The binder covers a surface made of two helices and the short loop between them, on a LuxR-type helix-turn-helix domain protein from the Terrabacteria group. The binder is a nanobody, numbered sequentially along its chain rather than by an antibody scheme. All structures and outcomes here are computed, and none comes from an experiment.

Target sequence: MGRSLSQREIEILRHVALGETSKEIAIALGIGERTVNWHIGKAFHKLGAGSRAEAVALAMEQGIVRRPHDSRTEP

Starting nanobody: EVQLVESGGGLVQPGGSLRLSCAASGFTFSNHFMSWVRQAPGKGLEWVSYIIDNGAYTNYADSVKGRFTISRDNSKNTLYLQMNSLRAEDTASYYCARPSGGALGADVWGQGTLVTVSS

Co-folded model of the target and the binder:
Amino acid sequence: MGRSLSQREIEILRHVALGETSKEIAIALGIGERTVNWHIGKAFHKLGAGSRAEAVALAMEQGIVRRPHDSRTEP
Amino acid sequence: EVQLVESGGGLVQPGGSLRLSCAASGFTFSNHFMSWVRQAPGKGLEWVSYIIDNGAYTNYADSVKGRFTISRDNSKNTLYLQMNSLRAEDTASYYCARPSGGALGADVWGQGTLVTVSS
Repeated sequence: MGRSLSQREIEILRHVALGETSKEIAIALGIGERTVNWHIGKAFHKLGAGSRAEAVALAMEQGIVRRPHDSRTEP
Repeated sequence: EVQLVESGGGLVQPGGSLRLSCAASGFTFSNHFMSWVRQAPGKGLEWVSYIIDNGAYTNYADSVKGRFTISRDNSKNTLYLQMNSLRAEDTASYYCARPSGGALGADVWGQGTLVTVSS
């Protein structure tokens, strides 16, 4: 458990799961793109990911991020 | 045919420097995170360094932090490891690896390049 993700890392992973780029995440969160990349890099390394797509898959497997979905039925 | 090919290893004196290169082909290099991993003679694999796809985050094993620098040039499909202040304990085969499957794995490995640090 020694490498748990921070709340900020989890928040950013949710945006990555939606397919957002670091620039888009930076705009959405009101922070610098370099700051986003730093948090992403820490999160990806903690997950052992080899790509952004794999990072999302690992986060979903661990229950950190819910699978992004369109509405399955009229909400 | 996904391929990683390391180069730049050799014999160097303690305190010296070497720069390793890893040429990638057969995949979209700029979409993948990369690692350096080493294996000292008679020992297991030791993770050395990690870099994400755009190069904006890097990390290092404590044993090399401050002495080694990972970098990449996505326009040349090449990963680098700058090794400074080399010590005898850095003697190992150095492998370029494409991480996959969590902390334990890589799905593509190079053939390795031998670095020998000796007087």

Each candidate mutates the reference, the best nanobody so far, and is compared with it. The starting nanobody is the first reference.

## Candidate 1

What does Tyr57His do in the binder's CDR2 loop?

Prediction: It weakens binding. Tyr57 rests against target Trp38, Gly41 and Lys42, whereas the histidine variant has no reliable placement. A smaller, more polar ring probably covers this patch less well. The reference stays.

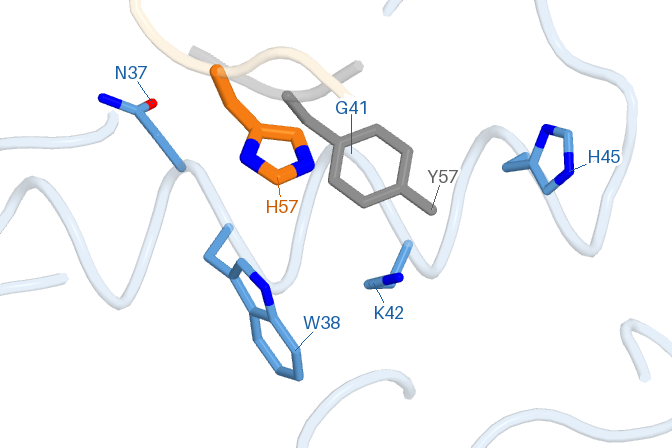
Tyr57His near target Trp38, Gly41 and Lys42, with the old side chain gray, the new one orange and the target's residues blue. Only one of the repeated predictions is pictured each time, with dashes for its possible hydrogen bonds; the text goes by what most predictions agree on, which may be fewer bonds.

## Candidate 2

How does Phe33Leu in CDR1 fare together with Tyr50Ser in CDR2?

Prediction: The candidate is expected to be a much weaker binder. Phe33 lies against target Phe44 and the stretch from Ala49 to Arg52, and shares a backbone hydrogen bond with Gly50. Tyr50 contacts target His45 and hydrogen-bonds to the Ala49 backbone. With both rings gone, no dependable complex emerges, and the pair is dropped.

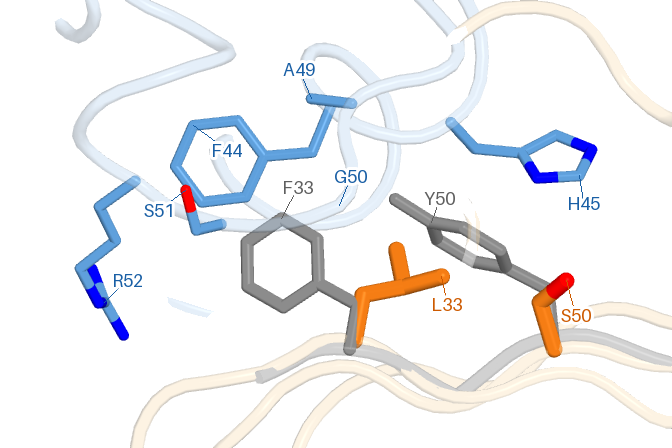
Phe33Leu and Tyr50Ser, overlaid on the reference pose near target Phe44, His45 and Ala49.

## Candidate 3

What if Tyr50Leu is combined with Tyr57Asp?

Prediction: Affinity is far lower, and the binder's position becomes uncertain. Leucine cannot make the side-chain hydrogen bond of Tyr50, and aspartate puts a charge where a ring met target Trp38. Either could be responsible, and neither is kept.

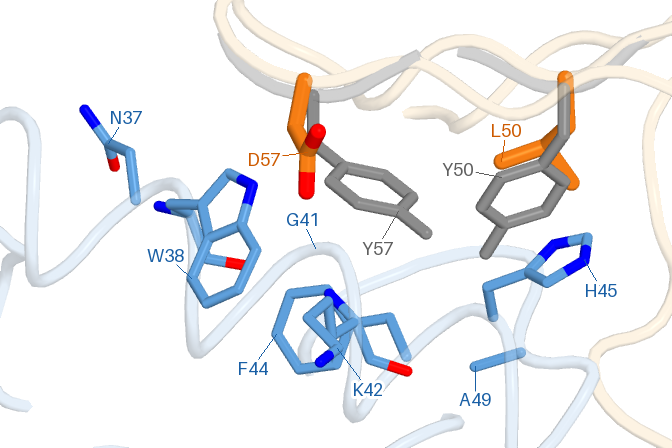
Tyr50Leu and Tyr57Asp, overlaid on the reference pose near target Trp38, Lys42 and His45.

## Candidate 4

What happens with Gly102Phe in CDR3?

Prediction: Binding strengthens. Gly102 offers only a backbone hydrogen bond to target Gly48. Phe102 gives that up and settles against target Glu54, Ala57 and Leu58, probably burying nonpolar helix surface that glycine leaves open. Binder His32 also gains a hydrogen bond to the target's Gly50 backbone, and binder Asp53 packs against its salt-bridge partner, target Arg52. This becomes the reference.

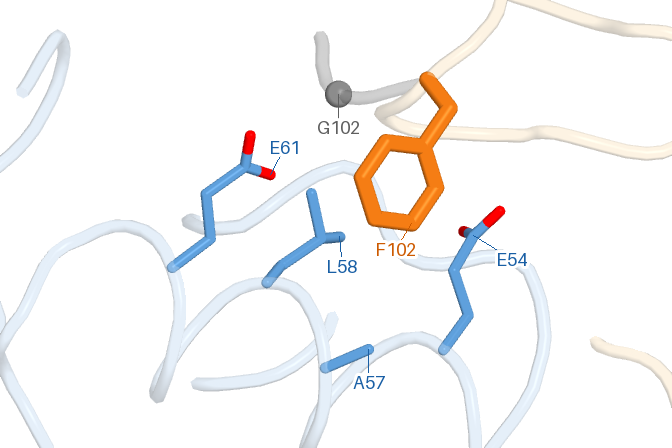
Gly102Phe near target Glu54, Ala57 and Leu58, with the earlier binder overlaid on the candidate's pose.

## Candidate 5

How does Phe33Val fare on its own?

Prediction: This is expected to be a far weaker binder, and it has no trustworthy pose. Valine is hydrophobic but short and branched, so it probably cannot span target Phe44 and the neighbouring loop as the ring does. Phe33 stays.

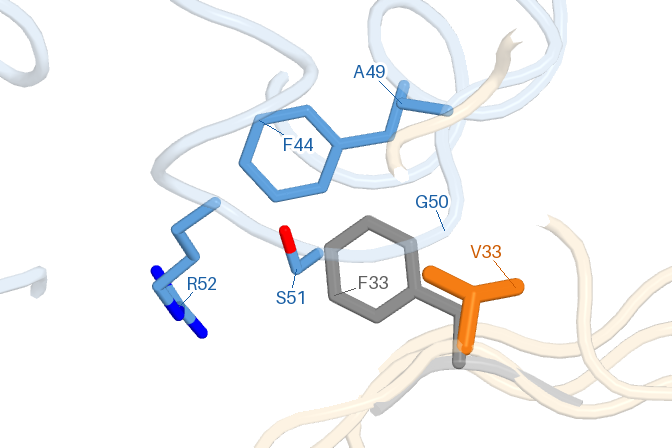
Phe33Val, overlaid on the reference pose near target Phe44 and Ala49 to Arg52.

## Candidate 6

What follows from Phe33Leu with Asp53Ser in CDR2?

Prediction: Affinity drops sharply, and the complex cannot be modelled reliably. Besides removing the Phe33 ring, the pair takes away the charge that lets Asp53 form a salt bridge with target Arg52. The cost of each is unknown, and both are discarded.

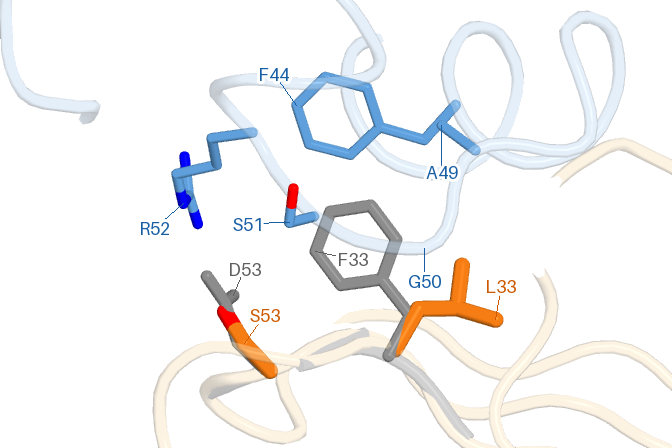
Phe33Leu and Asp53Ser, overlaid on the reference pose near target Phe44 and Arg52.

## Candidate 7

What do His32Phe in CDR1 and Tyr57Phe do together?

Prediction: They make a stronger binder. Position 32 trades its hydrogen bond to the target's Gly50 backbone for packing against Ser51. Phe57 meets the same target residues as tyrosine, Trp38, Gly41 and Lys42. Less polar rings may be easier to bury, though this comparison cannot divide the credit. Both join the reference.

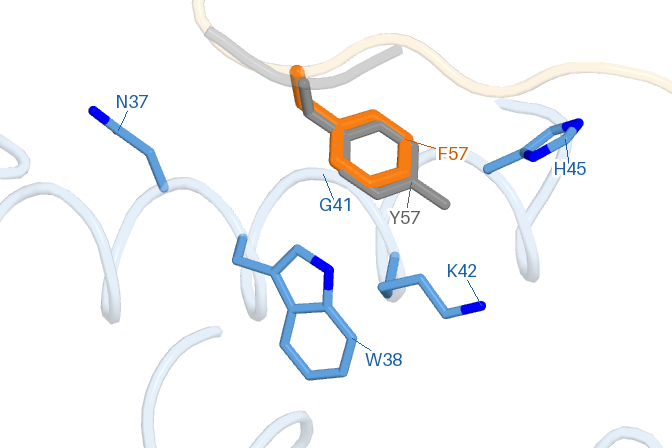
Tyr57Phe near target Trp38, Gly41 and Lys42.

## Candidate 8

What about Asn31Ile in CDR1 with Leu104Asn in CDR3?

Prediction: Affinity is higher. The mutated residues' own contacts do not explain why: position 31 only grazes target Gly50 and Ser51 before and after, and position 104 makes no lasting contact. Binder Phe102, however, now reaches target Glu61 and hydrogen-bonds through its backbone to Glu54, suggesting an indirect effect on CDR3. The pair is carried forward.

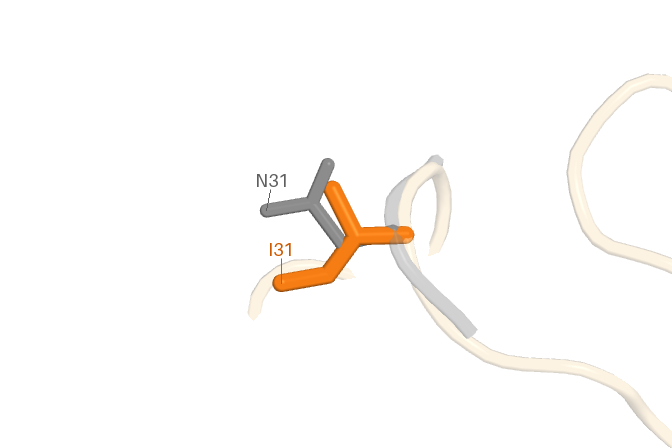
Asn31Ile, with no target residue close enough to be drawn.

## Candidate 9

What results from the reversions Phe57Tyr and Phe102Gly?

Prediction: Binding weakens greatly. Tyr57 keeps the same target neighbours, but Gly102 loses the ring's hold on target Glu54, Ala57, Leu58 and Glu61. Hydrogen bonds from binder Tyr50 to the target's Phe44 backbone and from binder Asn59 to target His45 also disappear. The reference keeps both phenylalanines.

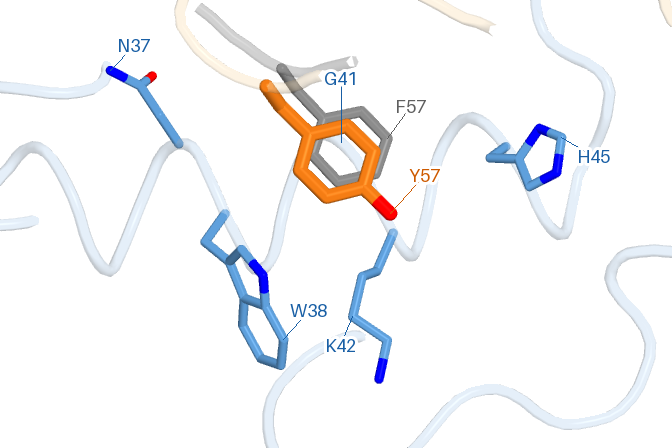
Phe57Tyr near target Trp38, Gly41 and Lys42.

## Candidate 10

How does Phe33Val fare alongside Gly101His in CDR3?

Prediction: A much weaker binder is expected, with no credible placement. In the reference, the Gly101 backbone hydrogen-bonds to target Gly48 and Glu54. Phe33Val is already very costly alone, so little can be learned about the histidine. Neither is kept.

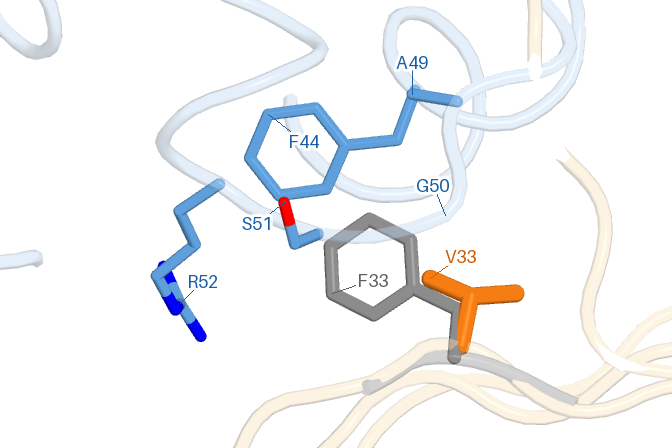
Phe33Val, overlaid on the reference pose near target Phe44 and Ala49 to Arg52.

## Candidate 11

What if CDR1 takes both Phe32Asn and Phe33Asn?

Prediction: Affinity is far lower, and the pose is unresolved. Small polar amides replace the rings that cover target Phe44 and Ala49 to Arg52, and probably bury too little surface. The reference stands.

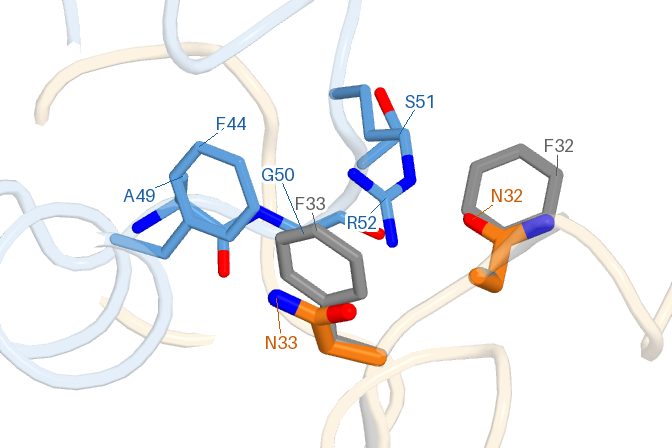
Phe32Asn and Phe33Asn, overlaid on the reference pose near target Phe44, Gly50 and Ser51.

## Candidate 12

What does Tyr50Gln do alone?

Prediction: It weakens binding severely. Tyr50 packs against target His45 and hydrogen-bonds to the Phe44 and Ala49 backbones, while glutamine only brushes Gly41 and His45. Despite some new packing by binder Ile52 and Pro99, binder Phe33 loses target Ala49, Ser51 and Arg52. The tyrosine seems to help seat the binder, and it stays.

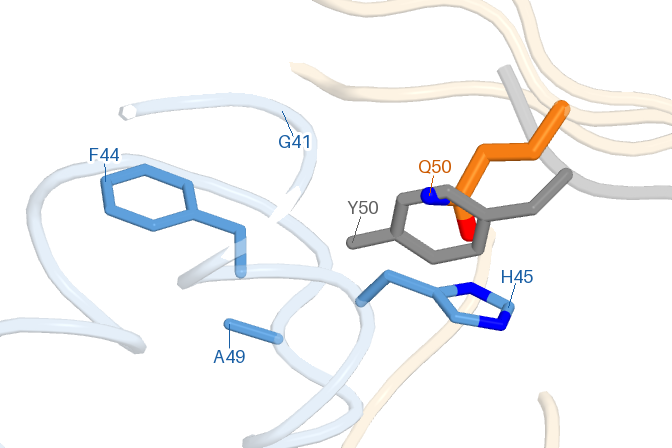
Tyr50Gln near target Gly41, Phe44, His45 and Ala49.

## Candidate 13

How does Phe57Met compare?

Prediction: It is expected to be a much weaker binder. Methionine keeps target Trp38, Gly41 and Lys42 and adds Asn37. Binder Tyr50 and Ile52 gain contacts on the same helix, but binder Phe33 loses target Ala49, Ser51 and Arg52. Swapping a flat ring for a flexible chain may shift the binder away from the target's loop. Phe57 is retained.

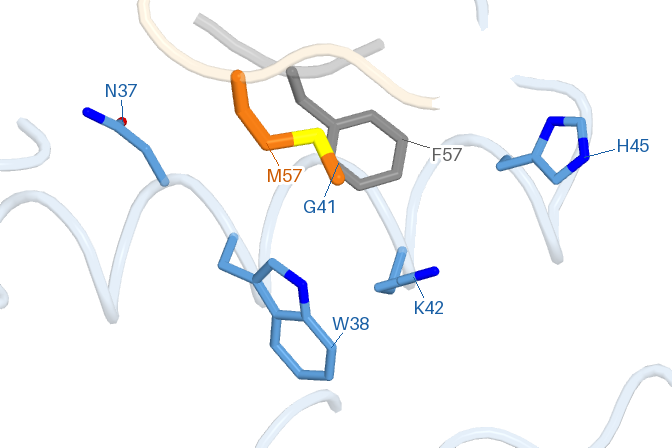
Phe57Met near target Asn37, Trp38, Gly41 and Lys42.

## Candidate 14

What is the effect of Tyr50Ser by itself?

Prediction: Affinity falls steeply. Serine has a hydroxyl but apparently lacks the reach to use it, making no steady target contact. Binder Asn59 loses target His45 and binder Phe33 loses target Ala49, while binder Ile52 picks up target Asn37. The mutation is dropped.

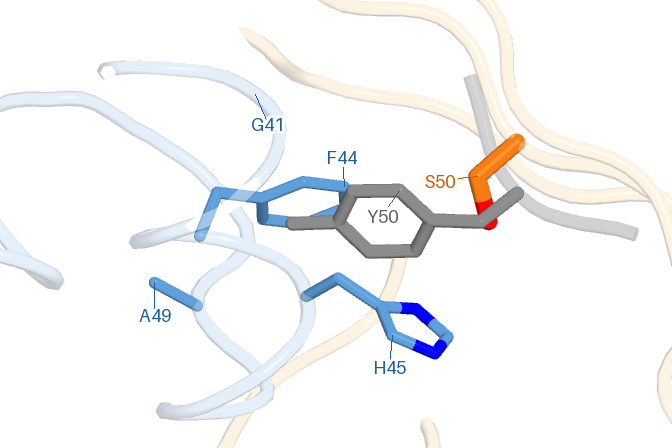
Tyr50Ser near target Phe44, His45 and Ala49.

## Candidate 15

What happens when Phe33Leu is paired with Tyr50Leu?

Prediction: Binding is much weaker. Leu33 keeps target Phe44 and Gly50, including the backbone hydrogen bond, but misses Ala49, Ser51 and Arg52. Leu50 touches target His45 without the tyrosine's hydrogen bonds, and binder Asn59 stops packing there. Hydrophobicity alone seems insufficient for this pair, so the rings stay.

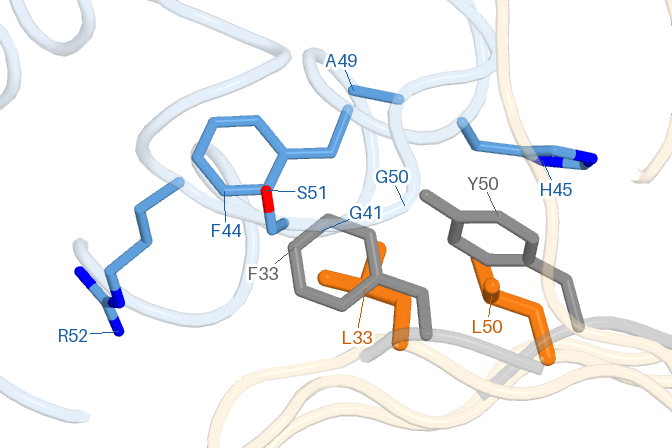
Phe33Leu and Tyr50Leu near target Phe44, His45 and Ala49 to Arg52.

## Candidate 16

What does Phe57Tyr do without a partner mutation?

Prediction: It lowers affinity. Both rings contact target Trp38, Gly41 and Lys42, but binder Phe102 loses target Glu61 and its hydrogen bond to Glu54. The local contacts do not explain that distant change. Phe57 stays, and this result suggests that it contributes to the gain in candidate 7.

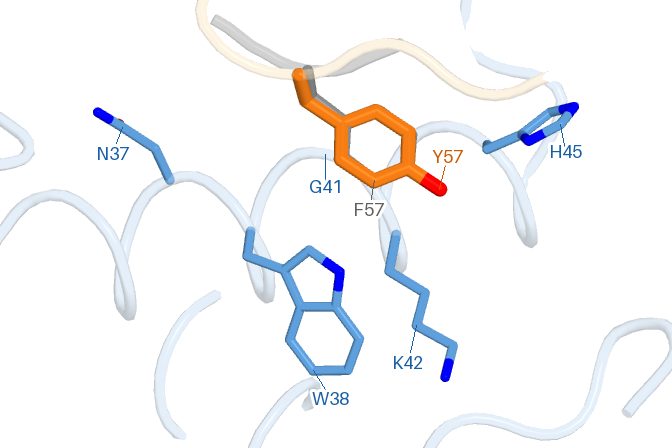
Phe57Tyr near target Trp38, Gly41 and Lys42.

## Candidate 17

How does CDR3 respond to Gly101Ile with Phe102Asn?

Prediction: The candidate is expected to be a far weaker binder. Ile101 preserves the backbone hydrogen bonds and adds packing against target Gly48, Ala49, Glu54 and Leu58. Asn102, though, barely reaches target Glu54. Losing the ring probably outweighs the new packing, but isoleucine is not tested alone. Neither is adopted.

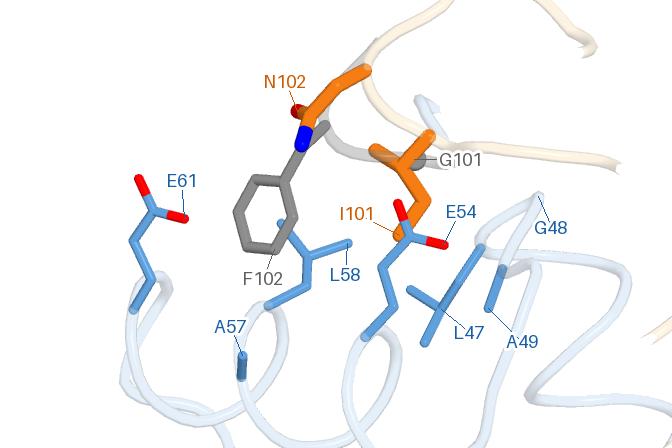
Gly101Ile and Phe102Asn near target Gly48, Glu54, Leu58 and Glu61.

## Candidate 18

What comes of Phe32Gln with Tyr50Phe?

Prediction: Binding weakens. Gln32 gives up target Ser51 and only skims Gly50. Phe50 packs against target Phe44 and His45 but has no hydroxyl for hydrogen bonding. Binder Phe102 also loses target Glu61 and its bond to Glu54. The loss is milder than with other replacements of Tyr50, suggesting that the ring itself has value. The reference is unchanged.

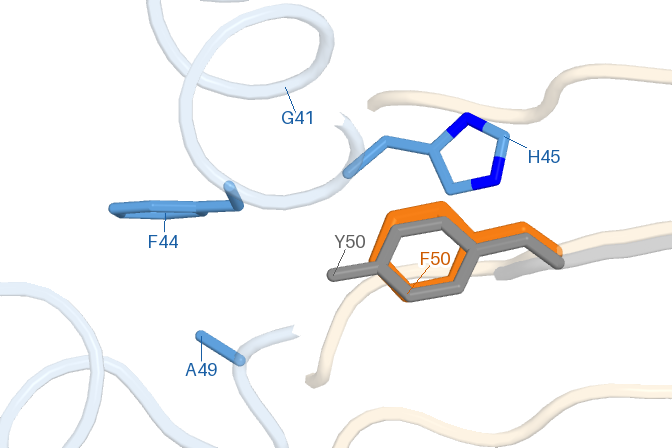
Tyr50Phe near target Phe44, His45 and Ala49.

## Candidate 19

What do Phe32Asn and the CDR3 mutation Pro99Tyr do together?

Prediction: Affinity is much lower, and no convincing pose is found. In the reference, Phe32 lies against target Ser51 and Pro99 against target Ala49. Replacing a compact, rigid proline may crowd the interface or reshape CDR3, but its effect cannot be separated from that of Phe32Asn. Both are discarded.

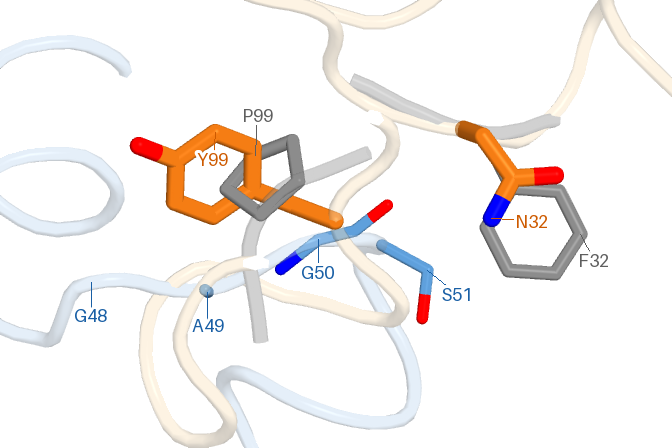
Phe32Asn and Pro99Tyr, overlaid on the reference pose near target Gly48 to Ser51.

## What this target wants

The best design is candidate 8, which carries Asn31Ile, His32Phe, Tyr57Phe, Gly102Phe and Leu104Asn. It is expected to be a far stronger binder than the starting nanobody, and its interface is modelled with confidence.

Final nanobody: EVQLVESGGGLVQPGGSLRLSCAASGFTFSIFFMSWVRQAPGKGLEWVSYIIDNGAFTNYADSVKGRFTISRDNSKNTLYLQMNSLRAEDTASYYCARPSGFANGADVWGQGTLVTVSS

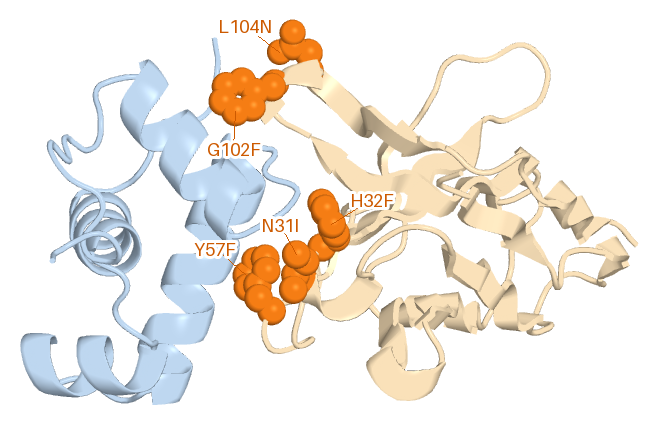
The final complex, with the target pale blue, the binder pale orange and the side chains that differ from the start as orange spheres.

The predictions favor aromatic rings at four binder positions. Phe33 spans target Phe44 and Ala49 to Arg52. Tyr50 lies against target His45, with a hydroxyl that can reach the target's backbone. Phe57 covers target Trp38, Gly41 and Lys42, and is preferred even to tyrosine. Phe102 covers target Glu54, Ala57, Leu58 and Glu61.

Around these rings, the modelled interface uses the salt bridge from binder Asp53 to target Arg52, a hydrogen bond from binder Asn59 to target His45, and hydrogen bonds from binder Ser100 to Phe102 with target Glu54. Binder Ile31, Phe32 and Asn104 belong to favorable pairs, but their individual worth is unknown.

The predictions argue against small, polar or flexible replacements for the four rings, even hydrophobic ones that keep the local contacts. Several such changes also loosen contacts elsewhere, so each mutation is best judged across the whole interface.